Substitutions in a nanobody against a putative quinol monooxygenase, step by step

The target is a putative quinol monooxygenase from unclassified Pseudomonas; the sequence may be one domain of it.

Target sequence: MSNAVHLLATLHAHPGHGPTLEAALRQLVPASRAEAGCLQYELHQDRDTPERFYMLEIWRSAAALEHHRQTEHFLRFGREHGHLLANFKLTYHTPLA

Starting nanobody, numbered sequentially along the chain: QVQLVESGGGSVQAGGSLRLSCAASGSIDSLYAIGWYRQAPGKQRELVAAIKPFDFTEYADFVKGRFTISRDNAKNTVYLQMNSLKPEDTAVYYCKAIRSDPDDPSKKYDYWGQGTQVTVSS

Backbone model:
């Protein structure tokens, strides 16, 4: 628990590309959840802005997160779908409750 | 606010290699983009290479095959490996970071380093 990494990825598609980005993110979810170091990987859509998505992530350790970033499913997403992103933000946070 | 410090510039003969480094004051994995621009005397700054989310890399047409951009997230550092250098590569090389506003996808904020000189002699 003290070594776990909690982060929120905020991803915003270019106008009109929300459904395409959602489909790509949906494919990323099961592969990411299959990683031994993945404790949480949940895809959410903003209630008011349909092109905005969130990935709520918990990784067992910083090393597990770094391994995730070297996986083929992660890198393939970047190559095939990175152009869909108009905006991207990672927010690291501490669970308080 | 992102502070960027470049290093690794210098003088080399044509055909030589240099490795530029850009140390960031904070996490680089949360940036919209981080990369390198260059400016030769009397010319405008031009993109050389950038890393975008999910390690998507972009290269200017004139440098593909000779330069490689990479990053080390643990050190908050981005590198430009420059091989097969030519005199026309002589320029000040600047590190650039782009932070995006999570609430407004049209708002992006640029941060620049002070630059490092690269000189390639024939």
């Amino acid at each position: 628990m003290s070594n776990a990494v909690h982060l929120l990825a905020t991803l915003h598609a270019h106008p009109g590309h929300g459904p395409t980005l959602e489909a790509a993110l949906r494919q990323l979810v099961p592969a990411s959840r299959a990683e031994a170091g993945c404790l949480q990987y949940e895809l959410h859509q903003d209630r008011d802005t349909p092109e905005r998505f969130y990935m709520l992530e918990i990784w067992r350790s910083a090393a597990a997160l770094e391994h995730h970033r070297q996986t083929e499913h992660f890198l393939r997403f970047g190559r095939e779908h990175g152009h869909l992103l108009a905006n991207f933000k990672l927010t690291y946070h501490t669970p308080l409750a | 606010q992102v502070q960027l410090v470049e290093s690794g510039g210098g003088s080399v003969q044509a055909g030589g290699s240099l490795r530029l480094s850009c140390a960031a004051s904070g996490s680089i994995d949360s940036l919209y983009a981080i990369g390198w621009y260059r400016q030769a005397p009397g010319k405008q700054r031009e993109l050389v290479a950038a890393i975008k989310p999910f390690d998507f890399t972009e290269y200017a047409d004139f440098v593909k095959g000779r330069f490689t951009i990479s990053r080390d997230n643990a050190k908050n550092t981005v590198y430009l490996q420059m091989n097969s250098l030519k005199p026309e590569d002589t320029a000040v090389y600047y590190c650039k970071a782009i932070r995006s506003d999570p609430d407004d996808p049209s708002k992006k904020y640029d941060y620049w380093g002070q630059g490092t000189q690269v000189t390639v002699s024939s």

The structures here are computed models, and every outcome is a predicted change in binding that nobody has measured.

1. The first substitution is S30Y, in CDR1, made in the starting design. Given S30Y, the model would expect binding that is much diminished, so the working design stays as it was. The binder's Ser30 is a small residue resting against the target's Leu90. With Tyr30, the model no longer finds a placement it trusts, so no new contacts can be read. A likely reason is size: the large ring may not fit where a small side chain sat.

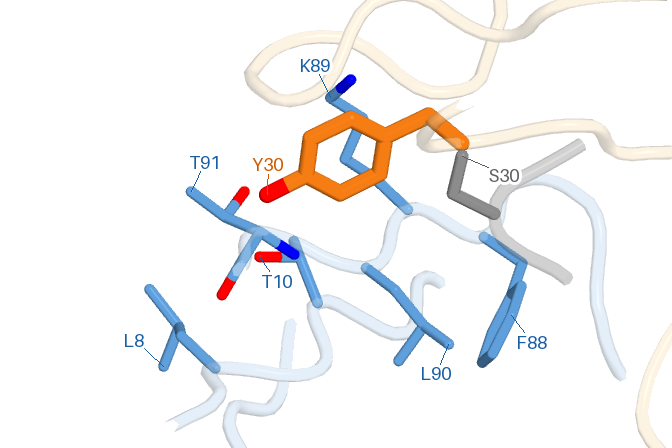
S30Y laid onto the earlier design's pose, with the old side chain in gray, the new one in orange and target residues including Phe88, Lys89 and Leu90 in blue. In every panel, a dashed line is a polar contact in that particular model; a bond that most other predictions lack is treated as absent in the text.

2. Next is F54Y, in CDR2. Upon F54Y, the complex with the target is predicted to form far less readily, and the substitution is dropped. The binder's Phe54 sits among the target's Leu11, Phe74, Phe77, Gly78 and Leu85, a strongly greasy setting. Tyr54 keeps the ring but adds a polar hydroxyl, and the model cannot place the variant reliably. The inference is that this patch has little room or use for a polar group.

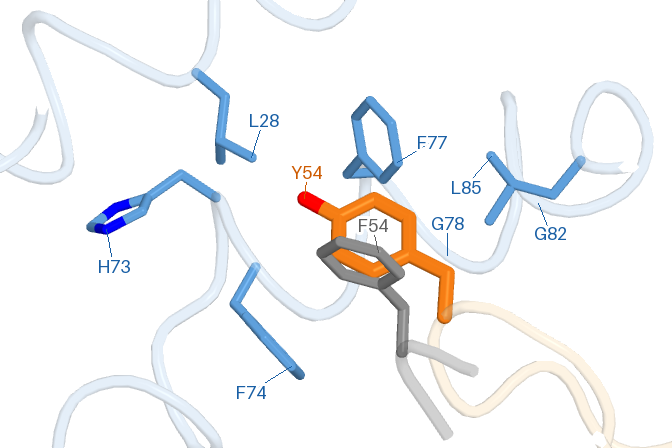
F54Y laid onto the earlier design's pose, near the target's Leu28, Phe74, Phe77, Gly78 and Leu85.

3. The third step is S100V, in CDR3. Once S100V is in the sequence, affinity is predicted to be far lower, and Ser100 is kept. The side chain of the binder's Ser100 hydrogen-bonds to the target's Asn87 and to the backbone of Phe88. Val100 can make neither bond, and no dependable pose comes back. Val is also bulkier than Ser, and that extra size may be what the tight contact with the target cannot absorb.

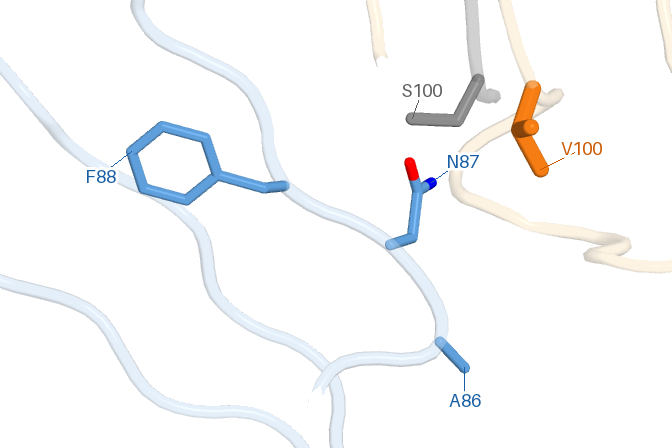
S100V in the CDR3 loop, beside the target's Ala86, Asn87 and Phe88.

4. Still in CDR3, the substitution is D103E. For the binder carrying D103E, the association with the target is predicted to be about on par with the working design, which is retained. The backbone of the binder's Asp103 hydrogen-bonds to the target's Arg52, and Glu103 does the same. The side chain is longer but the negative charge is unchanged, so it is reasonable that little shifts.

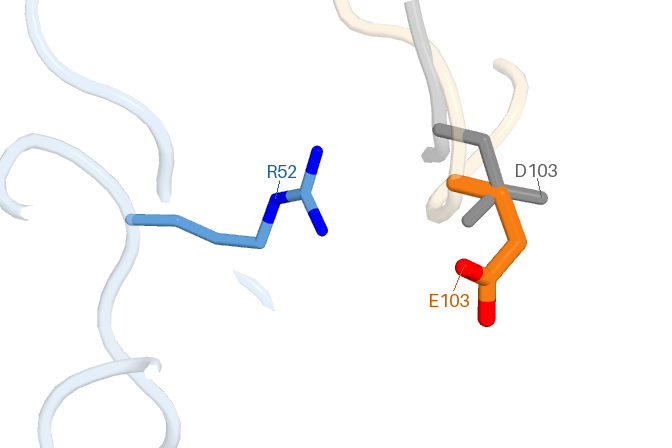
D103E in the CDR3 loop, facing the target's Arg52.

5. The neighboring residue is changed by D104Q. With D104Q, the binder is expected to bind more tightly, and the variant becomes the working design. The contacts at this position do not explain the gain, since both Asp104 and Gln104 only graze the target's Asn87. Elsewhere, the binder's Phe56 now rests against the target's Arg79, and the backbone of Pro102 gains a hydrogen bond to Arg52. These may contribute, but why a neutral side chain at 104 would bring them about is unclear.

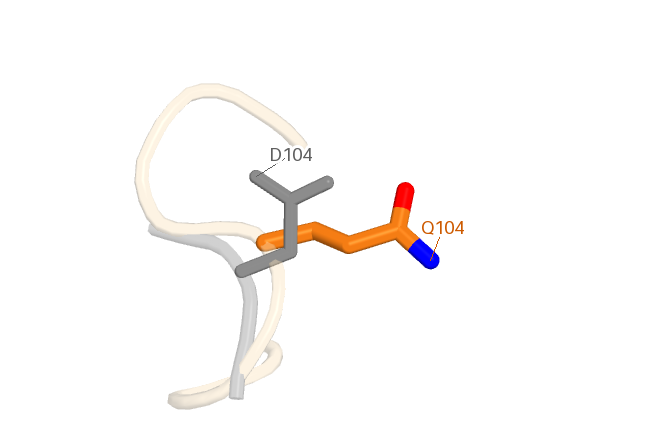
D104Q in the CDR3 loop, where no target residue is close enough to be drawn.

6. Two substitutions come together here: F54T in CDR2 and S106N in CDR3. So, the F54T/S106N variant versus the working design: the variant is predicted to bind much more weakly, and neither change is kept. Phe54 lies among the target's Leu11, Leu28, Phe74, Phe77, Gly78 and Leu85, while Ser106 has no steady contact with the target. The model gives no reliable pose for the pair. Thr54 is smaller and more polar than Phe, which probably leaves the greasy patch poorly filled, though the pair does not isolate either change.

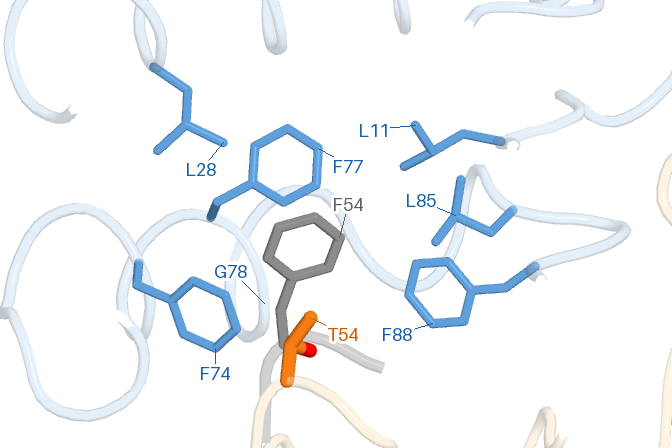
F54T laid onto the earlier design's pose, near the target's Leu11, Leu28, Phe74, Phe77 and Leu85.

7. Back in CDR1, the substitution is D29N. Given D29N, the model would expect binding that is much diminished, so Asp29 stays. This binder residue forms a salt bridge with the target's Arg69, hydrogen-bonds to Tyr92 and also touches Leu90. Asn29 is nearly the same size but carries no charge, and the variant has no trustworthy pose. Losing the charge that pairs with Arg69 is the likely cause.

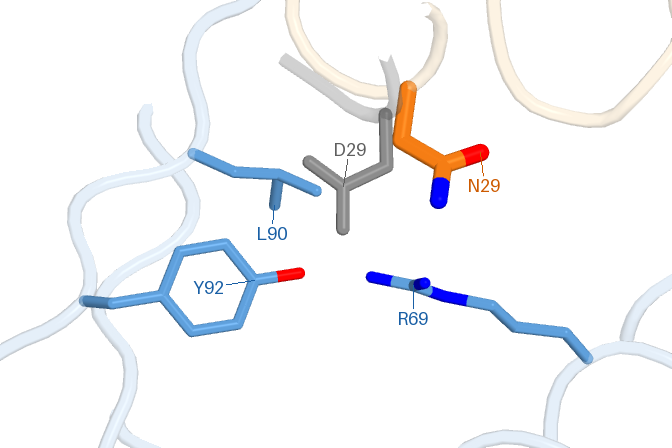
D29N in CDR1, beside the target's Arg69, Leu90 and Tyr92.

8. Position 103 is revisited with D103Y. Upon D103Y, the complex with the target is predicted to form far less readily, and the working design is unchanged. Asp103 makes a salt bridge with the target's Arg52; Tyr103 keeps only a backbone hydrogen bond to it. Some contacts appear elsewhere: Ser30 against Lys89, Phe54 against Phe88, and a backbone hydrogen bond from Pro102 to His12. But Asp29 loses its salt bridge with Arg69 and its contact with Leu90. The bulky ring may push the binder into a less favorable fit.

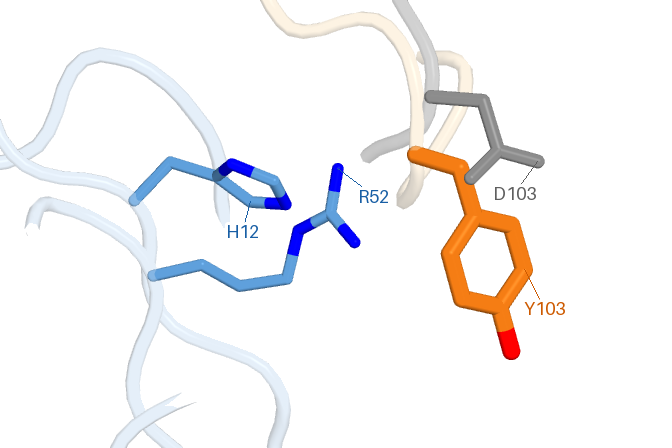
D103Y in the CDR3 loop, near the target's His12 and Arg52.

9. Position 100 also returns, this time as S100G. Once S100G is in the sequence, affinity is predicted to be higher, and Gly100 joins the working design. On paper the position loses: the side-chain hydrogen bonds to Asn87 and the backbone of Phe88 go, leaving only light touches on Asn87, Phe88 and Lys89. Around it, the binder's Tyr32 now meets Phe88, and Phe56 reaches Gly82 and His83, while Phe56 leaves Arg79 and Asp29 leaves Leu90. One inference is that the smallest residue lets its neighbors settle better, which also suits the poor result with the bulkier Val.

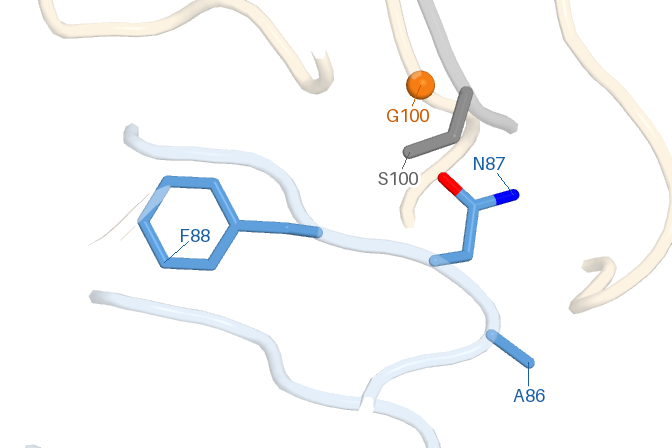
S100G in the CDR3 loop, beside the target's Ala86, Asn87 and Phe88.

10. The next substitution is D103N. For the binder carrying D103N, the association with the target is predicted to be about on par with the working design, and Asp103 is left in place. Both residues hydrogen-bond to the target's Arg52 through the backbone. Because that bond does not depend on the side chain's charge, removing the charge may cost little here.

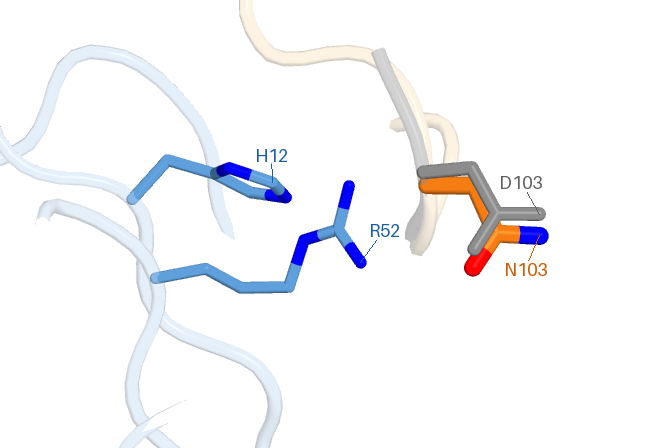
D103N in the CDR3 loop, near the target's His12 and Arg52.

11. S30N in CDR1 and P53L in CDR2 are tried together. With S30N/P53L, the binder is expected to bind much less tightly, and both are discarded. The edited positions hardly reveal why: Asn30 still rests against the target's Leu90, and Leu53 still meets Leu85 and Phe88, as Pro53 does. The losses are nearby, where Tyr32 leaves Phe88, Asp55 leaves Leu75 and Phe56 leaves Gly82. Which substitution is responsible cannot be told.

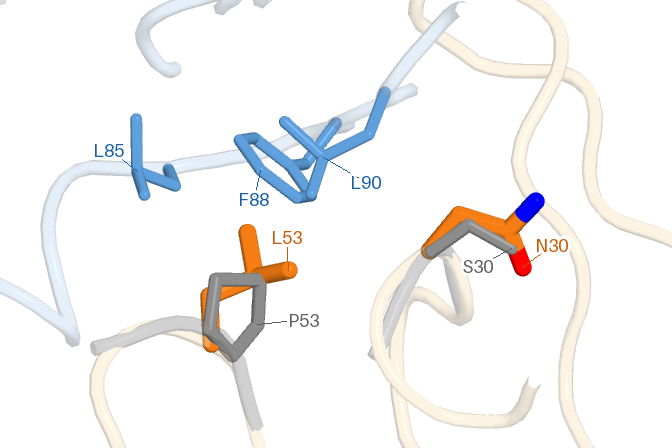
S30N and P53L, with the target's Leu85, Phe88 and Leu90.

12. Another pair follows, P53Q and F56Y, both in CDR2. So, the P53Q/F56Y variant versus the working design: the variant is predicted to bind much more weakly, and Pro53 and Phe56 remain. Gln53 keeps the contacts with the target's Leu85 and Phe88. Phe56 touches Gly78, Gly82 and His83, whereas Tyr56 holds on to Gly78 alone; Asp29 picks up Leu90. The lost contacts look too modest to explain so large a drop, and the pair cannot be split.

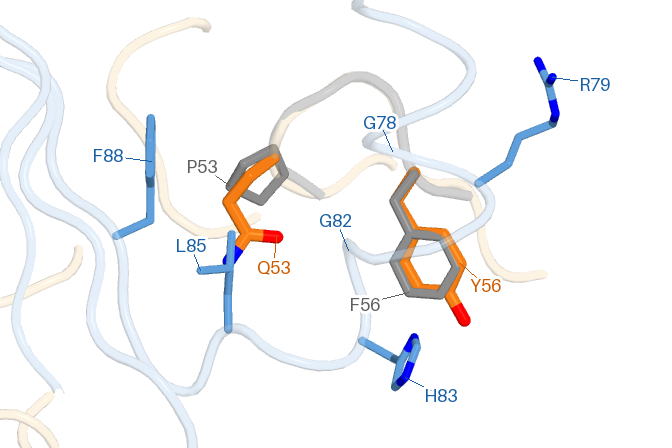
P53Q and F56Y, with the target's Gly78, Gly82, His83, Leu85 and Phe88.

13. L31F in CDR1 is combined with F54S in CDR2. Given L31F/F54S, the model would expect binding that is much diminished, so neither is adopted. Leu31 only grazes the target's Phe88, while Phe54 is buried against Leu11, Leu28, Phe74, Phe77 and Leu85. No reliable pose emerges for the variant. Ser54 is small and polar, a poor substitute for an aromatic ring in such greasy company, and that is the likelier source of the loss, though L31F is not ruled out.

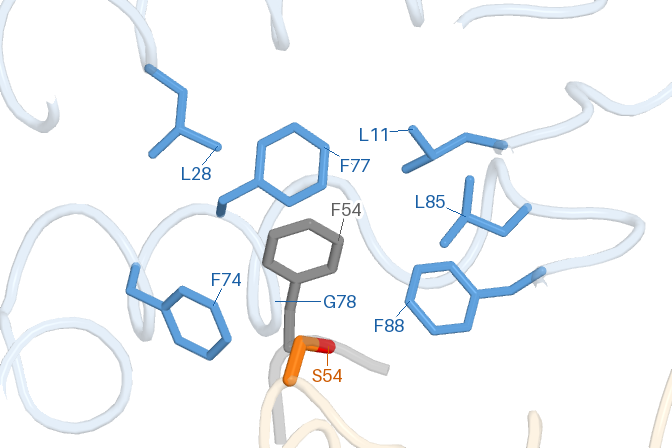
F54S laid onto the earlier design's pose, near the target's Leu11, Leu28, Phe74, Phe77 and Leu85.

14. D29N returns, now paired with G100H in CDR3. Upon D29N/G100H, the complex with the target is predicted to form far less readily, and the working design stands. The model places this binder differently on the target. Asn29 hydrogen-bonds to the backbone of Arg69 and stays in contact with that residue, but the salt bridge and the bond to Tyr92 are gone. His100, replacing a Gly that touches Asn87, Phe88 and Lys89 lightly, lies against Tyr92 instead. Lost charge at 29 and added bulk at 100 are both plausible causes.

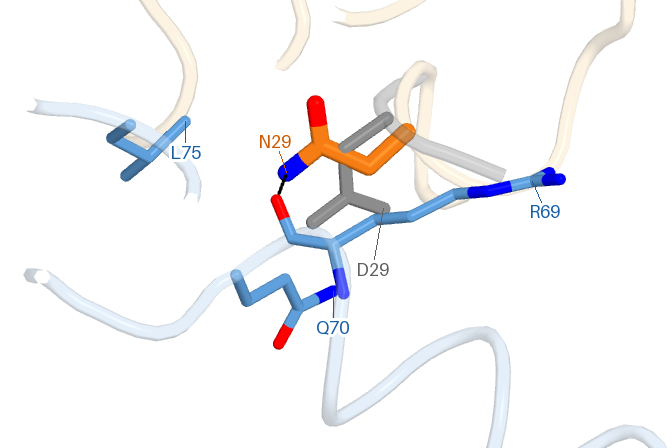
D29N, with the old binder laid onto the new pose, near the target's Arg69, Gln70 and Leu75.

15. Two Arg residues enter together: F56R in CDR2 and P102R in CDR3. Once F56R/P102R is in the sequence, affinity is predicted to be higher, and both are carried forward. Arg56 keeps Gly78 and Gly82 but gives up His83. Arg102 stays against Thr10, leaves Lys89, and its backbone hydrogen-bonds to Arg52 as well as His12. The binder's framework Asn73 gains a hydrogen bond to Glu66, while Tyr32 loses its bond to the backbone of Leu85 and its contact with Phe88. The added hydrogen bonds may help, but the exchange is mixed and the credit cannot be divided.

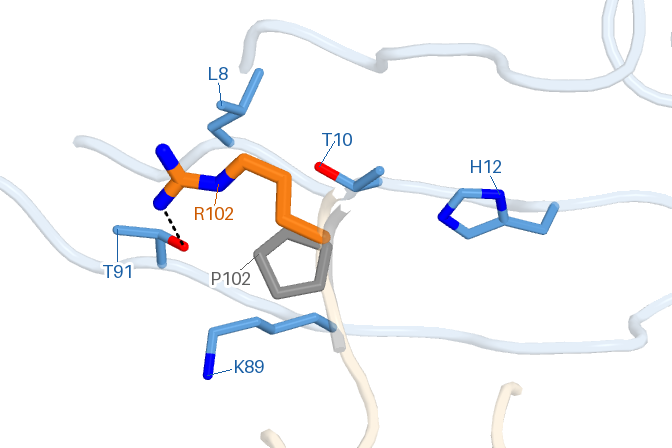
P102R in the CDR3 loop, near the target's Thr10, His12 and Lys89.

16. The substitution here is D55N, in CDR2. For the binder carrying D55N, the association with the target is predicted to be about on par with the working design, which keeps Asp55. Both residues rest against the target's Leu75, and the side chain of Asn55 adds a hydrogen bond to the backbone of Arg69. That gain may be offset by the loss of a negative charge near a positive residue.

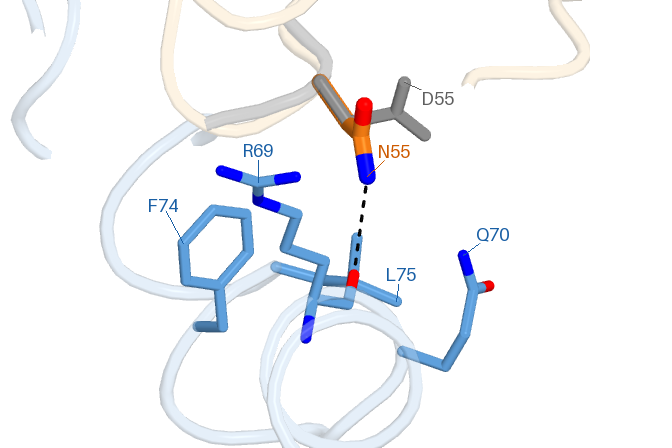
D55N in CDR2, near the target's Arg69, Phe74 and Leu75.

17. S30R in CDR1 is joined by D103S in CDR3. With S30R/D103S, the binder is expected to bind much less tightly, and both are set aside. Ser30 touches Leu90, whereas Arg30 merely brushes Phe88. Asp103 holds Arg52 by a salt bridge and a backbone hydrogen bond, and Ser103 barely reaches it. Asp29 also loses its contacts with Arg69 and its bond to Tyr92, which outweighs Tyr32 regaining the backbone of Leu85 and Phe54 meeting Phe88. A large side chain at 30 may again be a poor fit, but the pair leaves this open.

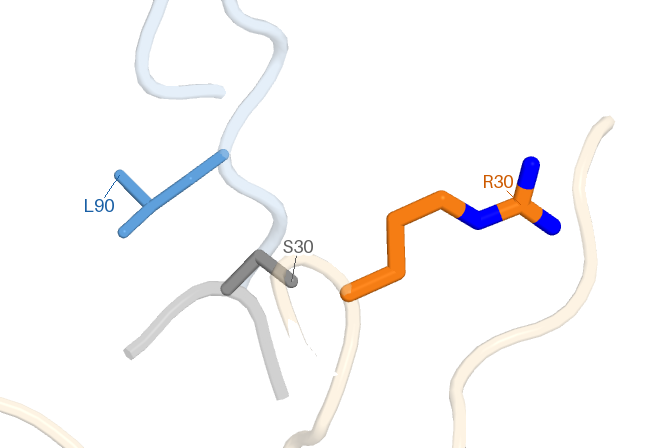
S30R in CDR1, beside the target's Leu90.

18. The last substitution is S106D, in CDR3. So, the S106D variant versus the working design: they are predicted to bind about the same, and Ser106 is kept. Both residues only skim the target's Asn87. Asp103 loses its salt bridge with Arg52, yet the prediction hardly moves. A position with so little contact probably has little influence.

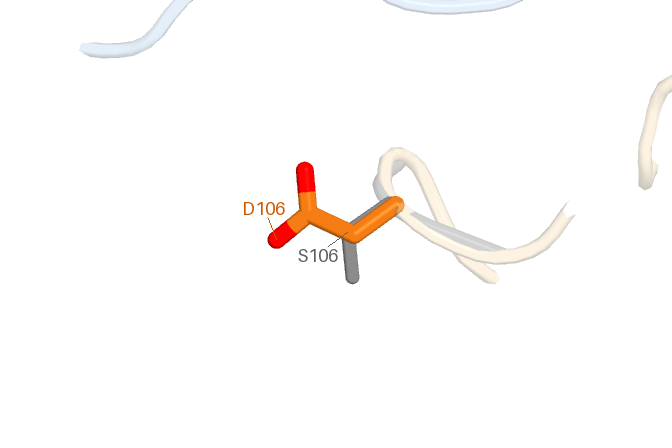
S106D in the CDR3 loop, where no target residue is close enough to be drawn.

The best design overall therefore carries F56R, S100G, P102R and D104Q, and its predicted binding is far better than that of the starting nanobody.

Final design: QVQLVESGGGSVQAGGSLRLSCAASGSIDSLYAIGWYRQAPGKQRELVAAIKPFDRTEYADFVKGRFTISRDNAKNTVYLQMNSLKPEDTAVYYCKAIRGDRDQPSKKYDYWGQGTQVTVSS

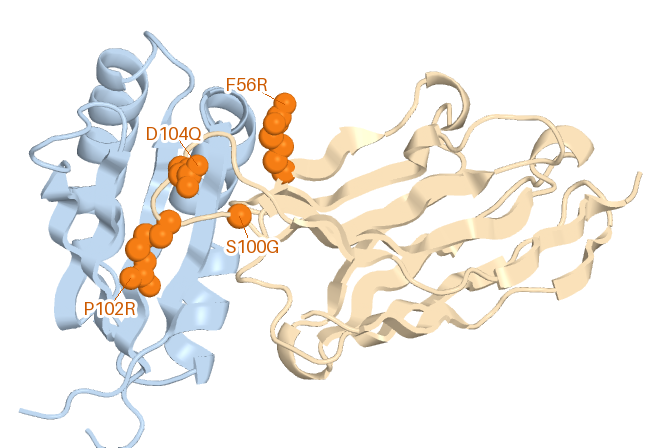
The whole final complex, with the target in pale blue, the binder in pale orange and the side chains that differ from the start as orange spheres.

What this target wants from a binder, as far as the predictions go, begins with two anchors. Position 54 favors Phe, a purely greasy ring among Leu11, Leu28, Phe74, Phe77, Gly78 and Leu85: Tyr alone fares much worse, and so do the pairs containing Thr or Ser. Position 29 favors Asp, whose negative charge meets Arg69 and which also bonds to Tyr92; Asn is heavily disfavored, alone or paired.

Next to these, small residues do well. Position 100, close to Asn87 and Phe88, favors Gly over Ser, with Val much worse and His poor in a pair. Position 30, beside Leu90, favors Ser over Tyr; Asn and Arg also do badly there, but only in pairs. Pro53, against Leu85 and Phe88, is best left alone for now, since both pairs that replace it fail without showing whether position 53 is to blame.

Position 103, facing Arg52, accepts Asp, Glu or Asn about equally but not Tyr, and Ser is untested on its own. Gln is favored at 104 for reasons the contacts do not show. Arg at 56 and 102 is favored as a pair, with the share of each unknown. Asn at 55 and Asp at 106 change little. The predictions advise against polar groups in the greasy patch around Phe54, loss of the charge at 29, and bulk at 30, 100 or 103.